# Fitting a minibinder to a DUF1444 family protein

An arginine on a loop of the target sits near tyrosines from neighbouring strands, in a site that also has exposed hydrocarbon side chains and several aspartates. The target is a DUF1444 family protein from an unclassified Bradyrhizobium, and the binder has 64 residues, forming three helices and a short strand. All structures and binding outcomes here are computed, not measured.

Target sequence: MVDMSQRDREFCNQALAYLKRALPKDESDPAKIELSLEDSPVLTDLNNGLMAAYLVDAADRYQYVQNGHLARADLTQAELHRLGVANLLALFEQRSLRIEAFGNCFAVLCGGDFEASALLIDTFWDEGLADLAPNGFIAAVPCRDILAFCDAANPSGLQELRQLIERARNADHPISSALYRRSAAAWELYLD

Starting binder: MSIEEIVDEHFDELLFFFVEPRNEKSKRIFREEVIQYMEEKGGASIEALKEAMKEIARSFVEIQ

Predicted starting complex, target first:
């Protein structure tokens, strides 16, 4: 007989960290949808208009890890995040993630579901890719399969990122039309 | 409100809480499964929609 807590732990252990747009906090959006904490997704607020969520691969779709799954699995949110980033890194290795130049920018390419989520992998930005942006990174994540970035001191790169954001305005899985700057091991909203 | 009207109005908002589709085809399949569940249970409410989405999402993962 399989214990439900063991099943939920196995579920959570497969989670992939996934970048999302933060939900609106104010009352101007009248979406009257309320869910219990148990049935609500686990979210990590990045304090920049973005959040991390956690997905388990279910063949033709991904299921969000909910707070109920986490509680029954006896895992903290911080532990889930570490697992999610570790699993995402393993996925990127399995799919042979590439960084490709285009114009004055670079793009992350890796199968089309998690490119934007690479924003969550601090070691990419603080260690692995640092030589590509000696004056710091500016990044765009208009939708889940696009992460593009350039050096902050490259005005042509910035213009190309803005053009990319515009071309992606009707993407299937939108995230953000903003630019983000890497500063102090975090991503901050970049204001022109 | 009919089941279809409830789904048309609220399905996309609720999707964020349960699943992330790989593509439009998988989103349509999930939507159809949810509607079918609601028809079988006889509910045409937001609460019925939430229950349907929760049950269909969980059932699909366990089959995987």
């Amino acid at each position: 007989m399989v214990d439900m807590s063991q099943r939920d732990r196995e579920f959570c252990n497969q989670a992939l960290a996934y970048l999302k747009r933060a939900l609106p906090k104010d009352e101007s959006d009248p979406a009257k949808i309320e869910l219990s904490l148990e049935d609500s997704p686990v979210l990590t607020d990045l304090n920049n208009g973005l959040m991390a969520a956690y997905l388990v691969d279910a063949a033709d779709r991904y299921q969000y890890v909910q707070n109920g799954h986490l509680a029954r699995a006896d895992l903290t949110q911080a532990e889930l995040h570490r697992l999610g980033v570790a699993n995402l890194l393993a996925l990127f290795e399995q799919r042979s993630l590439r960084i490709e130049a285009f114009g004055n920018c670079f793009a992350v390419l890796c199968g089309g579901d998690f490119e934007a989520s690479a924003l969550l992998i601090d070691t990419f930005w603080d260690e692995g890719l640092a030589d590509l942006a000696p004056n710091g990174f500016i990044a765009a994540v208009p939708c889940r399969d696009i992460l593009a970035f350039c050096d902050a001191a490259n005005p042509s790169g910035l213009q190309e990122l803005r053009q990319l954001i515009e071309r992606a305005r009707n993407a299937d899985h939108p995230i953000s039309s903003a630019l983000y700057r890497r500063s102090a091991a975090a991503w901050e909203l970049y204001l022109d | 409100m009919s089941i279809e009207e409830i789904v048309d109005e609220h399905f996309d908002e609720l999707l964020f809480f349960f699943v992330e589709p790989r593509n439009e085809k998988s989103k349509r399949i999930f939507r159809e499964e949810v509607i079918q569940y609601m028809e079988e249970k006889g509910g045409a409410s937001i609460e019925a929609l939430k229950e349907a989405m929760k049950e269909i999402a969980r059932s699909f993962v366990e089959i995987q």

Each round edits the running best, which begins as the starting binder.

## 1. E20->R

E20, on the binder's strand, forms a salt bridge with target R144, hydrogen bonds to Y18, Y64 and H173, and pairs its backbone with Y62. Is the arginine variant better, worse or the same?

Far worse, by prediction, and it is dropped. No reliable bound structure emerges. A long, positive side chain would probably be repelled by R144.

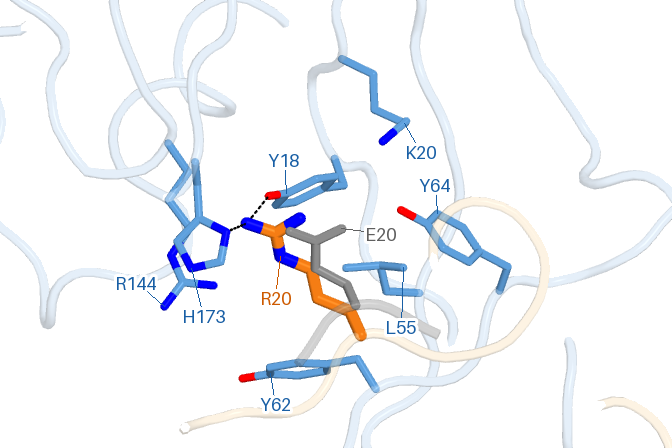
Binder E20->R near target Y18, Y64, R144 and H173, with the old side chain gray, the new one orange and target residues blue. These views use one predicted model apiece and draw its polar contacts as dashes; the description keeps to bonds found in a majority of the models.

## 2. V61->M

V61, in the binder's third helix, rests against target F11. Does methionine weaken binding?

No, predicted binding looks unaffected, so valine stays. Methionine also rests on F11, and its extra length finds no new partner here.

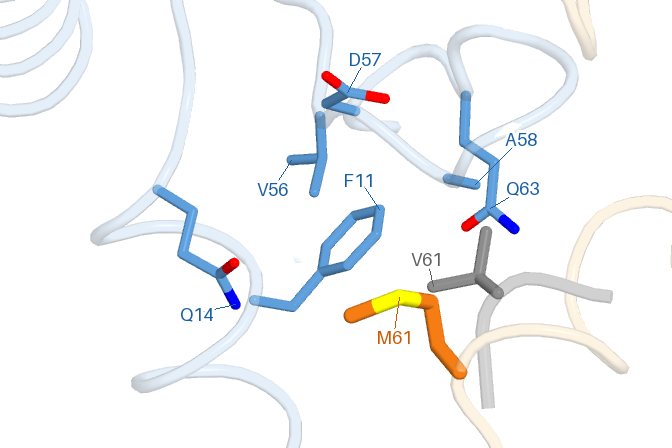
Binder V61->M with target F11, A58 and Q63.

## 3. F17->H

F17, in the loop before the binder's strand, lies against target I33, L35 and P41. What does histidine do to affinity?

It raises predicted affinity, and the edit is kept. Histidine leaves I33 but holds L35 and P41, and its backbone now hydrogen bonds to target Q66. The smaller, more polar ring may let the loop settle differently.

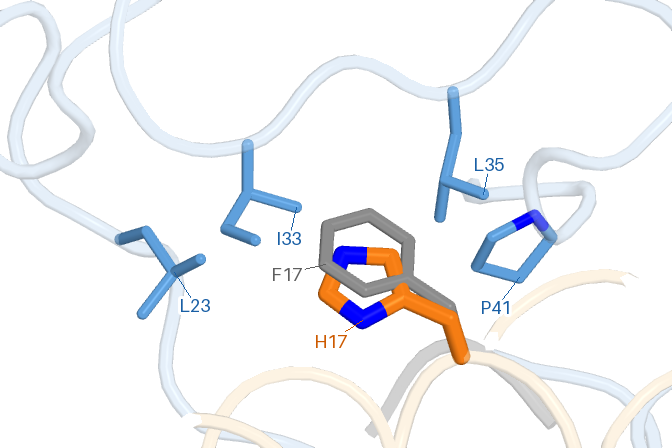
Binder F17->H with target I33, L35 and P41.

## 4. H10->Y

H10, in the binder's first helix, touches target I33. Does tyrosine affect binding?

It seems to: predicted binding weakens sharply, and histidine stays. The variant has no dependable placement on the target. The larger ring may crowd I33, but there are no contacts to confirm that.

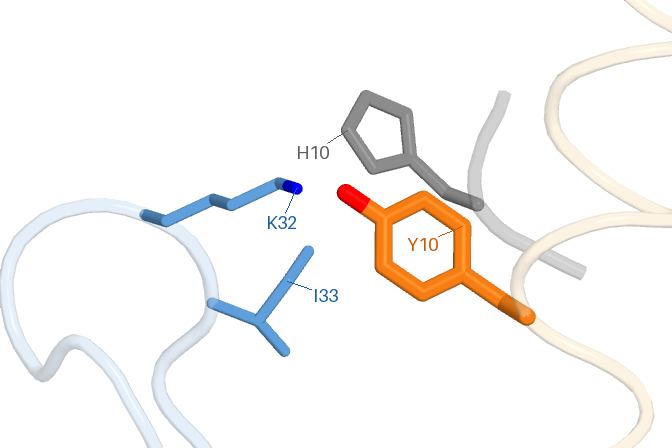
Binder H10->Y, laid onto the earlier design's pose, with target K32 and I33.

## 5. L14->R

L14, also in the binder's first helix, nestles against target I33 and L35. How does arginine compare with the running best?

It is predicted to bind about the same and is not kept. Arginine gives up those contacts and only grazes target E34, while binder S26 regains a contact with target D60. The leucine's packing appears dispensable.

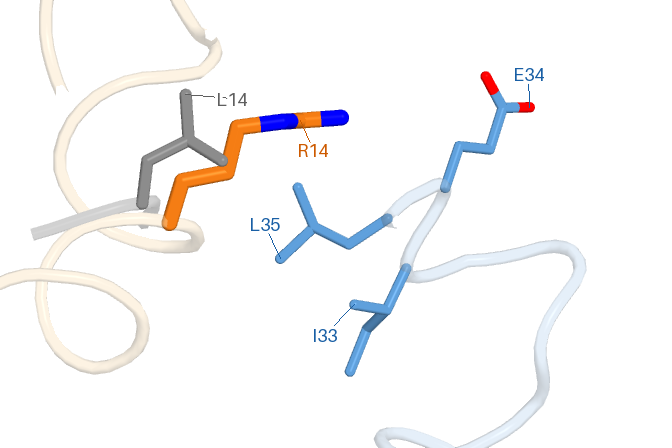
Binder L14->R with target I33, E34 and L35.

## 6. F30->Y

F30, in the binder's second helix, lies against target R61. Does tyrosine weaken binding?

No, it strengthens predicted binding and is carried forward. The ring still lies against R61. A hydroxyl may suit that charged neighbour, but no new contact explains the gain.

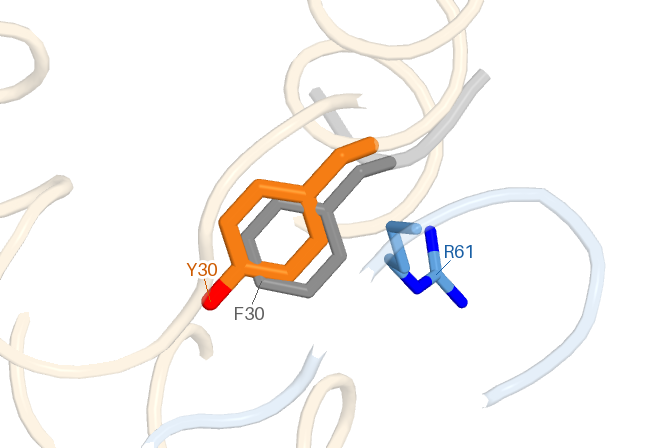
Binder F30->Y with target R61.

## 7. R22->K

R22, just after the binder's strand, forms salt bridges with target D57 and D113 and hydrogen bonds to Y62 and the backbone of A59. What does lysine do to affinity?

It leaves predicted affinity about where it was, so arginine stays. Lysine loses the D113 bridge and the Y62 hydrogen bond but keeps the links to D57 and A59. A positive charge reaching D57 may be enough.

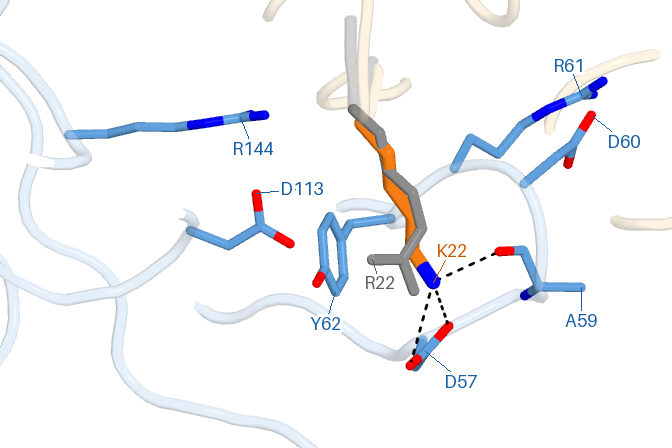
Binder R22->K with target D57, A59, Y62 and D113.

## 8. F18->I and R22->Q

Binder F18 touches target L35 and pairs its backbone with Y64, while binder R22 bridges to target D57 and D113. Do isoleucine and glutamine together affect binding?

They seem to: predicted binding weakens, and neither is kept. Isoleucine preserves the backbone pairing but leaves L35, and glutamine forms no salt bridge. Binder H17 also loses its bond to target Q66, though binder F16 gains contacts with target K20 and L23. This round cannot divide the blame between the edits.

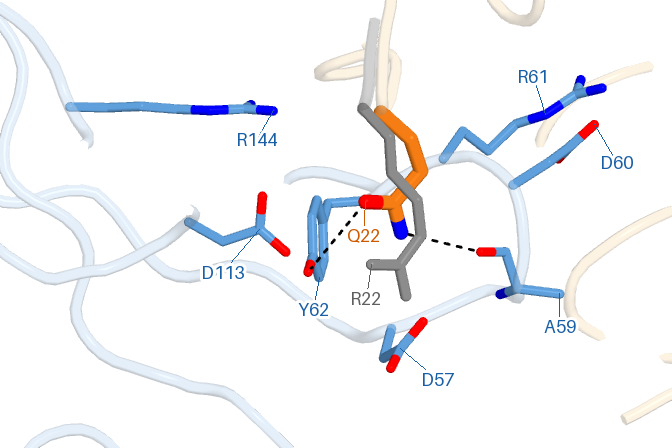
Binder R22->Q, one edit of the pair, with target D57, D60, Y62 and D113.

## 9. E13->L

E13, in the binder's first helix, touches target I33. Is leucine better, worse or the same?

About the same in the prediction, so glutamate stays. Leucine touches I33 too. Glutamate's carbon stem may already supply what this contact needs.

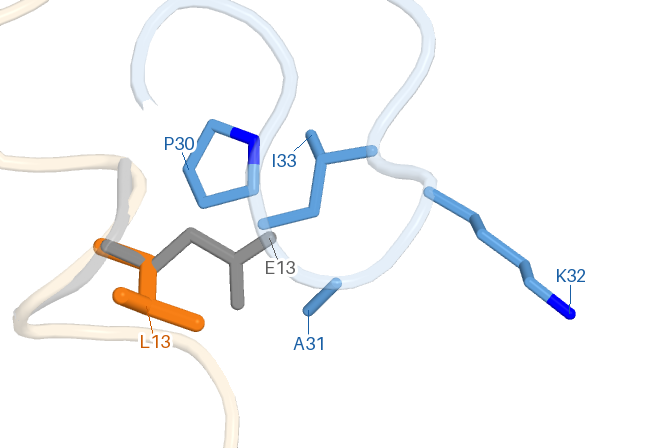
Binder E13->L with target K32 and I33.

## 10. A57->S

A57, in the binder's third helix, hydrogen bonds through its backbone to target Q63. Does serine weaken binding?

No, computed binding hardly changes, and alanine stays. The backbone bond persists, and the added hydroxyl finds no target partner.

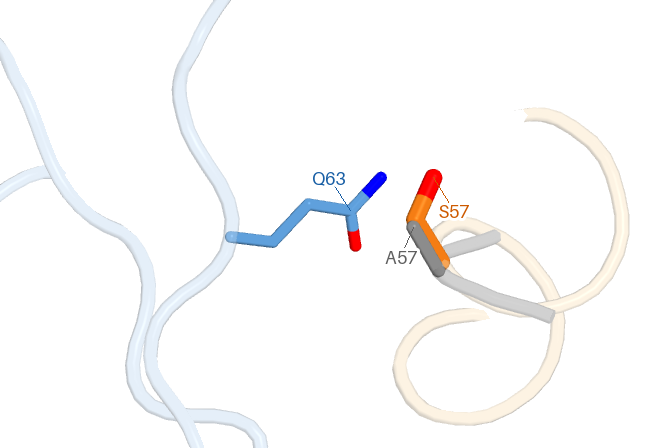
Binder A57->S with target Q63.

## 11. E20->Q

Binder E20 pairs its charge with target R144 and hydrogen bonds to Y18, Y64 and H173. What does glutamine, similar in shape but neutral, do to affinity?

It greatly reduces predicted affinity and is dropped. The hydrogen bonds and packing survive, but the salt bridge does not. That points to the negative charge as the important feature.

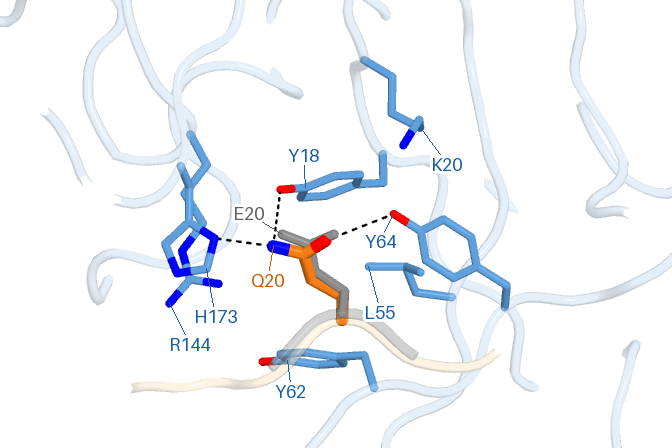
Binder E20->Q with target Y18, Y64, R144 and H173.

## 12. R22->Q

Binder R22 reaches target D57 and D113, and this time F18 is left alone. Does glutamine by itself affect binding?

It seems to: predicted binding weakens, so arginine stays. Glutamine still bonds to the backbone of target A59 but has no salt bridges. Since lysine is tolerated, the lost positive charge is the likely cause. This edit could also account for round 8, leaving the effect of F18->I unknown.

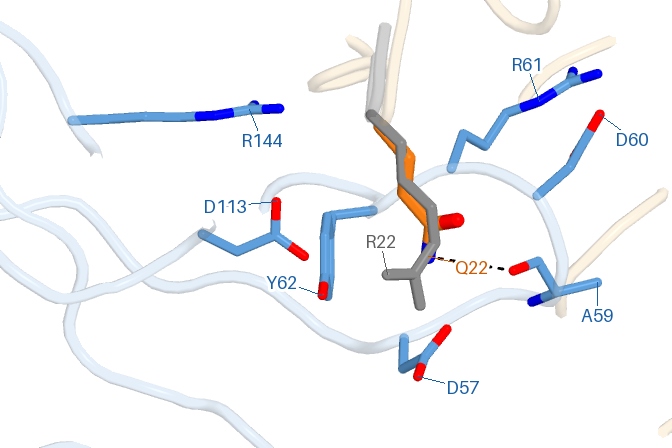
Binder R22->Q with target D57, A59, Y62 and D113.

## 13. E20->A

Besides its polar links, binder E20 packs against target Y18, L55 and Y64. How does alanine compare with the running best?

It is predicted to be far worse and is dropped. Backbone pairing with target Y62 and contact with L55 and Y64 remain, but the salt bridge and side-chain hydrogen bonds vanish. Every replacement tried here removes the negative charge, which probably explains their shared result.

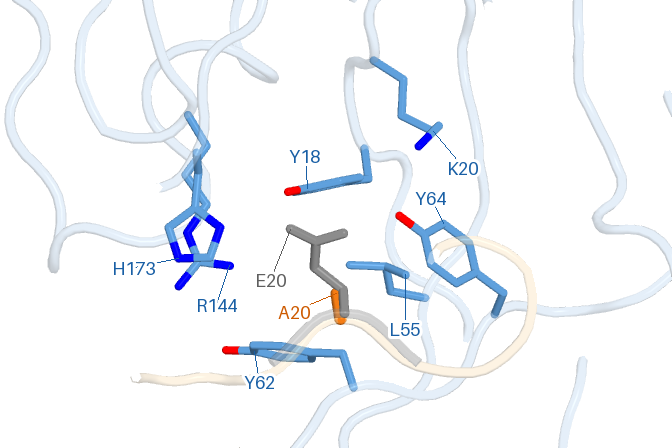
Binder E20->A with target Y18, L55, Y64 and R144.

## 14. K50->I and A57->N

In the binder's third helix, K50 lies against target I33 and L35 and hydrogen bonds to the backbone of E34, while A57 bonds through its backbone to Q63. Do isoleucine and asparagine together weaken binding?

No, they greatly strengthen predicted binding, and both are kept. Isoleucine touches only L35, while asparagine retains the backbone bond and adds packing against Q63. A hydrocarbon side chain may suit L35, and asparagine may fill space beside Q63, but neither edit is tested alone.

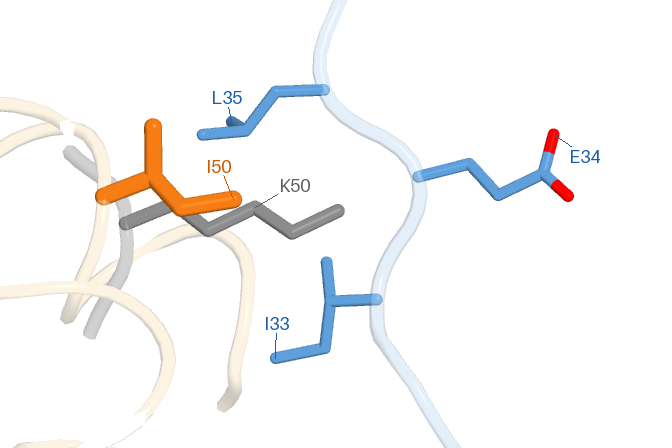
Binder K50->I, one edit of the pair, with target I33, E34 and L35.

## 15. R58->L

In the running best, the backbone of R58, in the binder's third helix, hydrogen bonds to target R7. What does leucine do to affinity?

It reduces predicted affinity, so arginine stays. Leucine makes no lasting target contact, and binder F18 loses touch with target Q66. Because the lost hydrogen bond belongs to the backbone, the cause may be indirect, such as a shift of the helix.

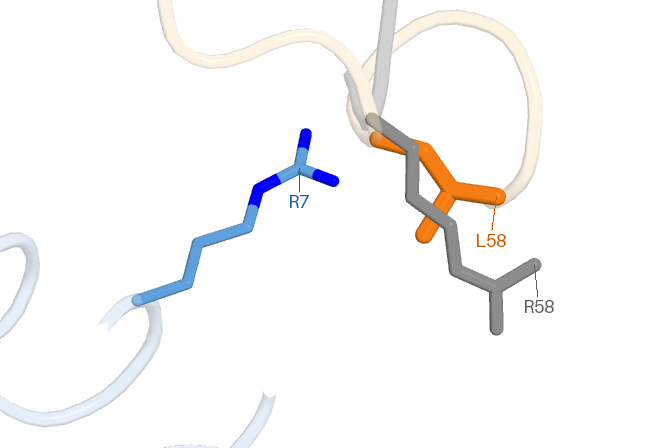
Binder R58->L with target R7.

## 16. V61->M

Binder V61 now has no consistent contact with the target. Does methionine affect binding in this setting?

It seems to: predicted binding improves, and the edit is kept. Methionine reaches target R7, D8, F11 and H69. The same edit makes no clear difference in round 2, so the intervening edits may have positioned the helix where a long, flexible side chain is useful.

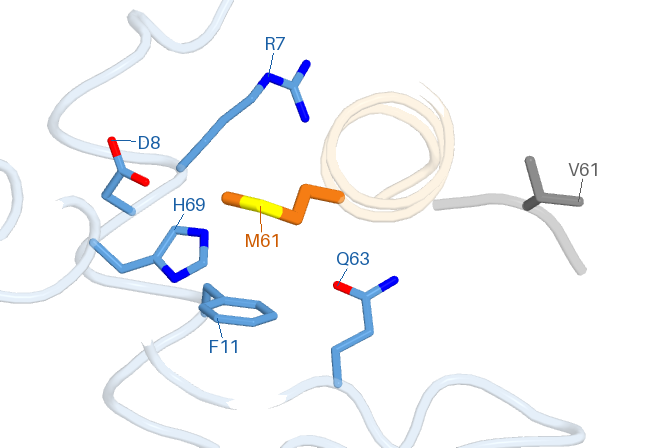
Binder V61->M, with the old binder laid onto the new pose, beside target R7, D8, F11 and H69.

## What does this target want from a binder?

The best design carries F17->H, F30->Y, K50->I, A57->N and V61->M. It is predicted to bind far better than the starting binder, with a confidently modelled interface.

Final binder: MSIEEIVDEHFDELLFHFVEPRNEKSKRIYREEVIQYMEEKGGASIEALIEAMKEINRSFMEIQ

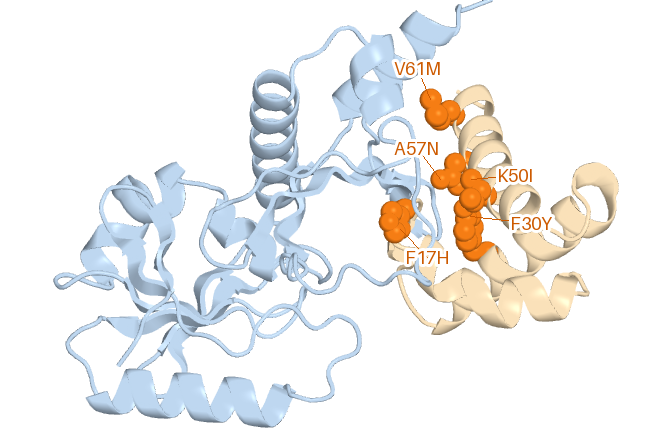
The final complex, with the target pale blue, the binder pale orange and the side chains that differ from the start as orange spheres.

The predictions favor a short binder strand paired with the target's backbone at Y62 and Y64, with charges matched around it. Binder position 20 needs a negative charge facing target R144, supplied here by glutamate. Binder position 22 needs a positive charge near target D57, from either arginine or lysine.

Around that core, they favor histidine at binder position 17 against target L35 and P41, and tyrosine at binder position 30 against target R61. In the binder's third helix, I50 and N57 are favored as a pair, beside target L35 and Q63. With those in place, binder M61 is favored for its reach toward target R7, D8, F11 and H69. Binder positions 13 and 14 tolerate the replacements tried, without a predicted gain.

The predictions argue against removing or reversing the charge at binder position 20, neutralizing position 22, and placing tyrosine at 10 or leucine at 58. They also suggest that an edit with no effect in one design can be worth trying again after nearby residues change.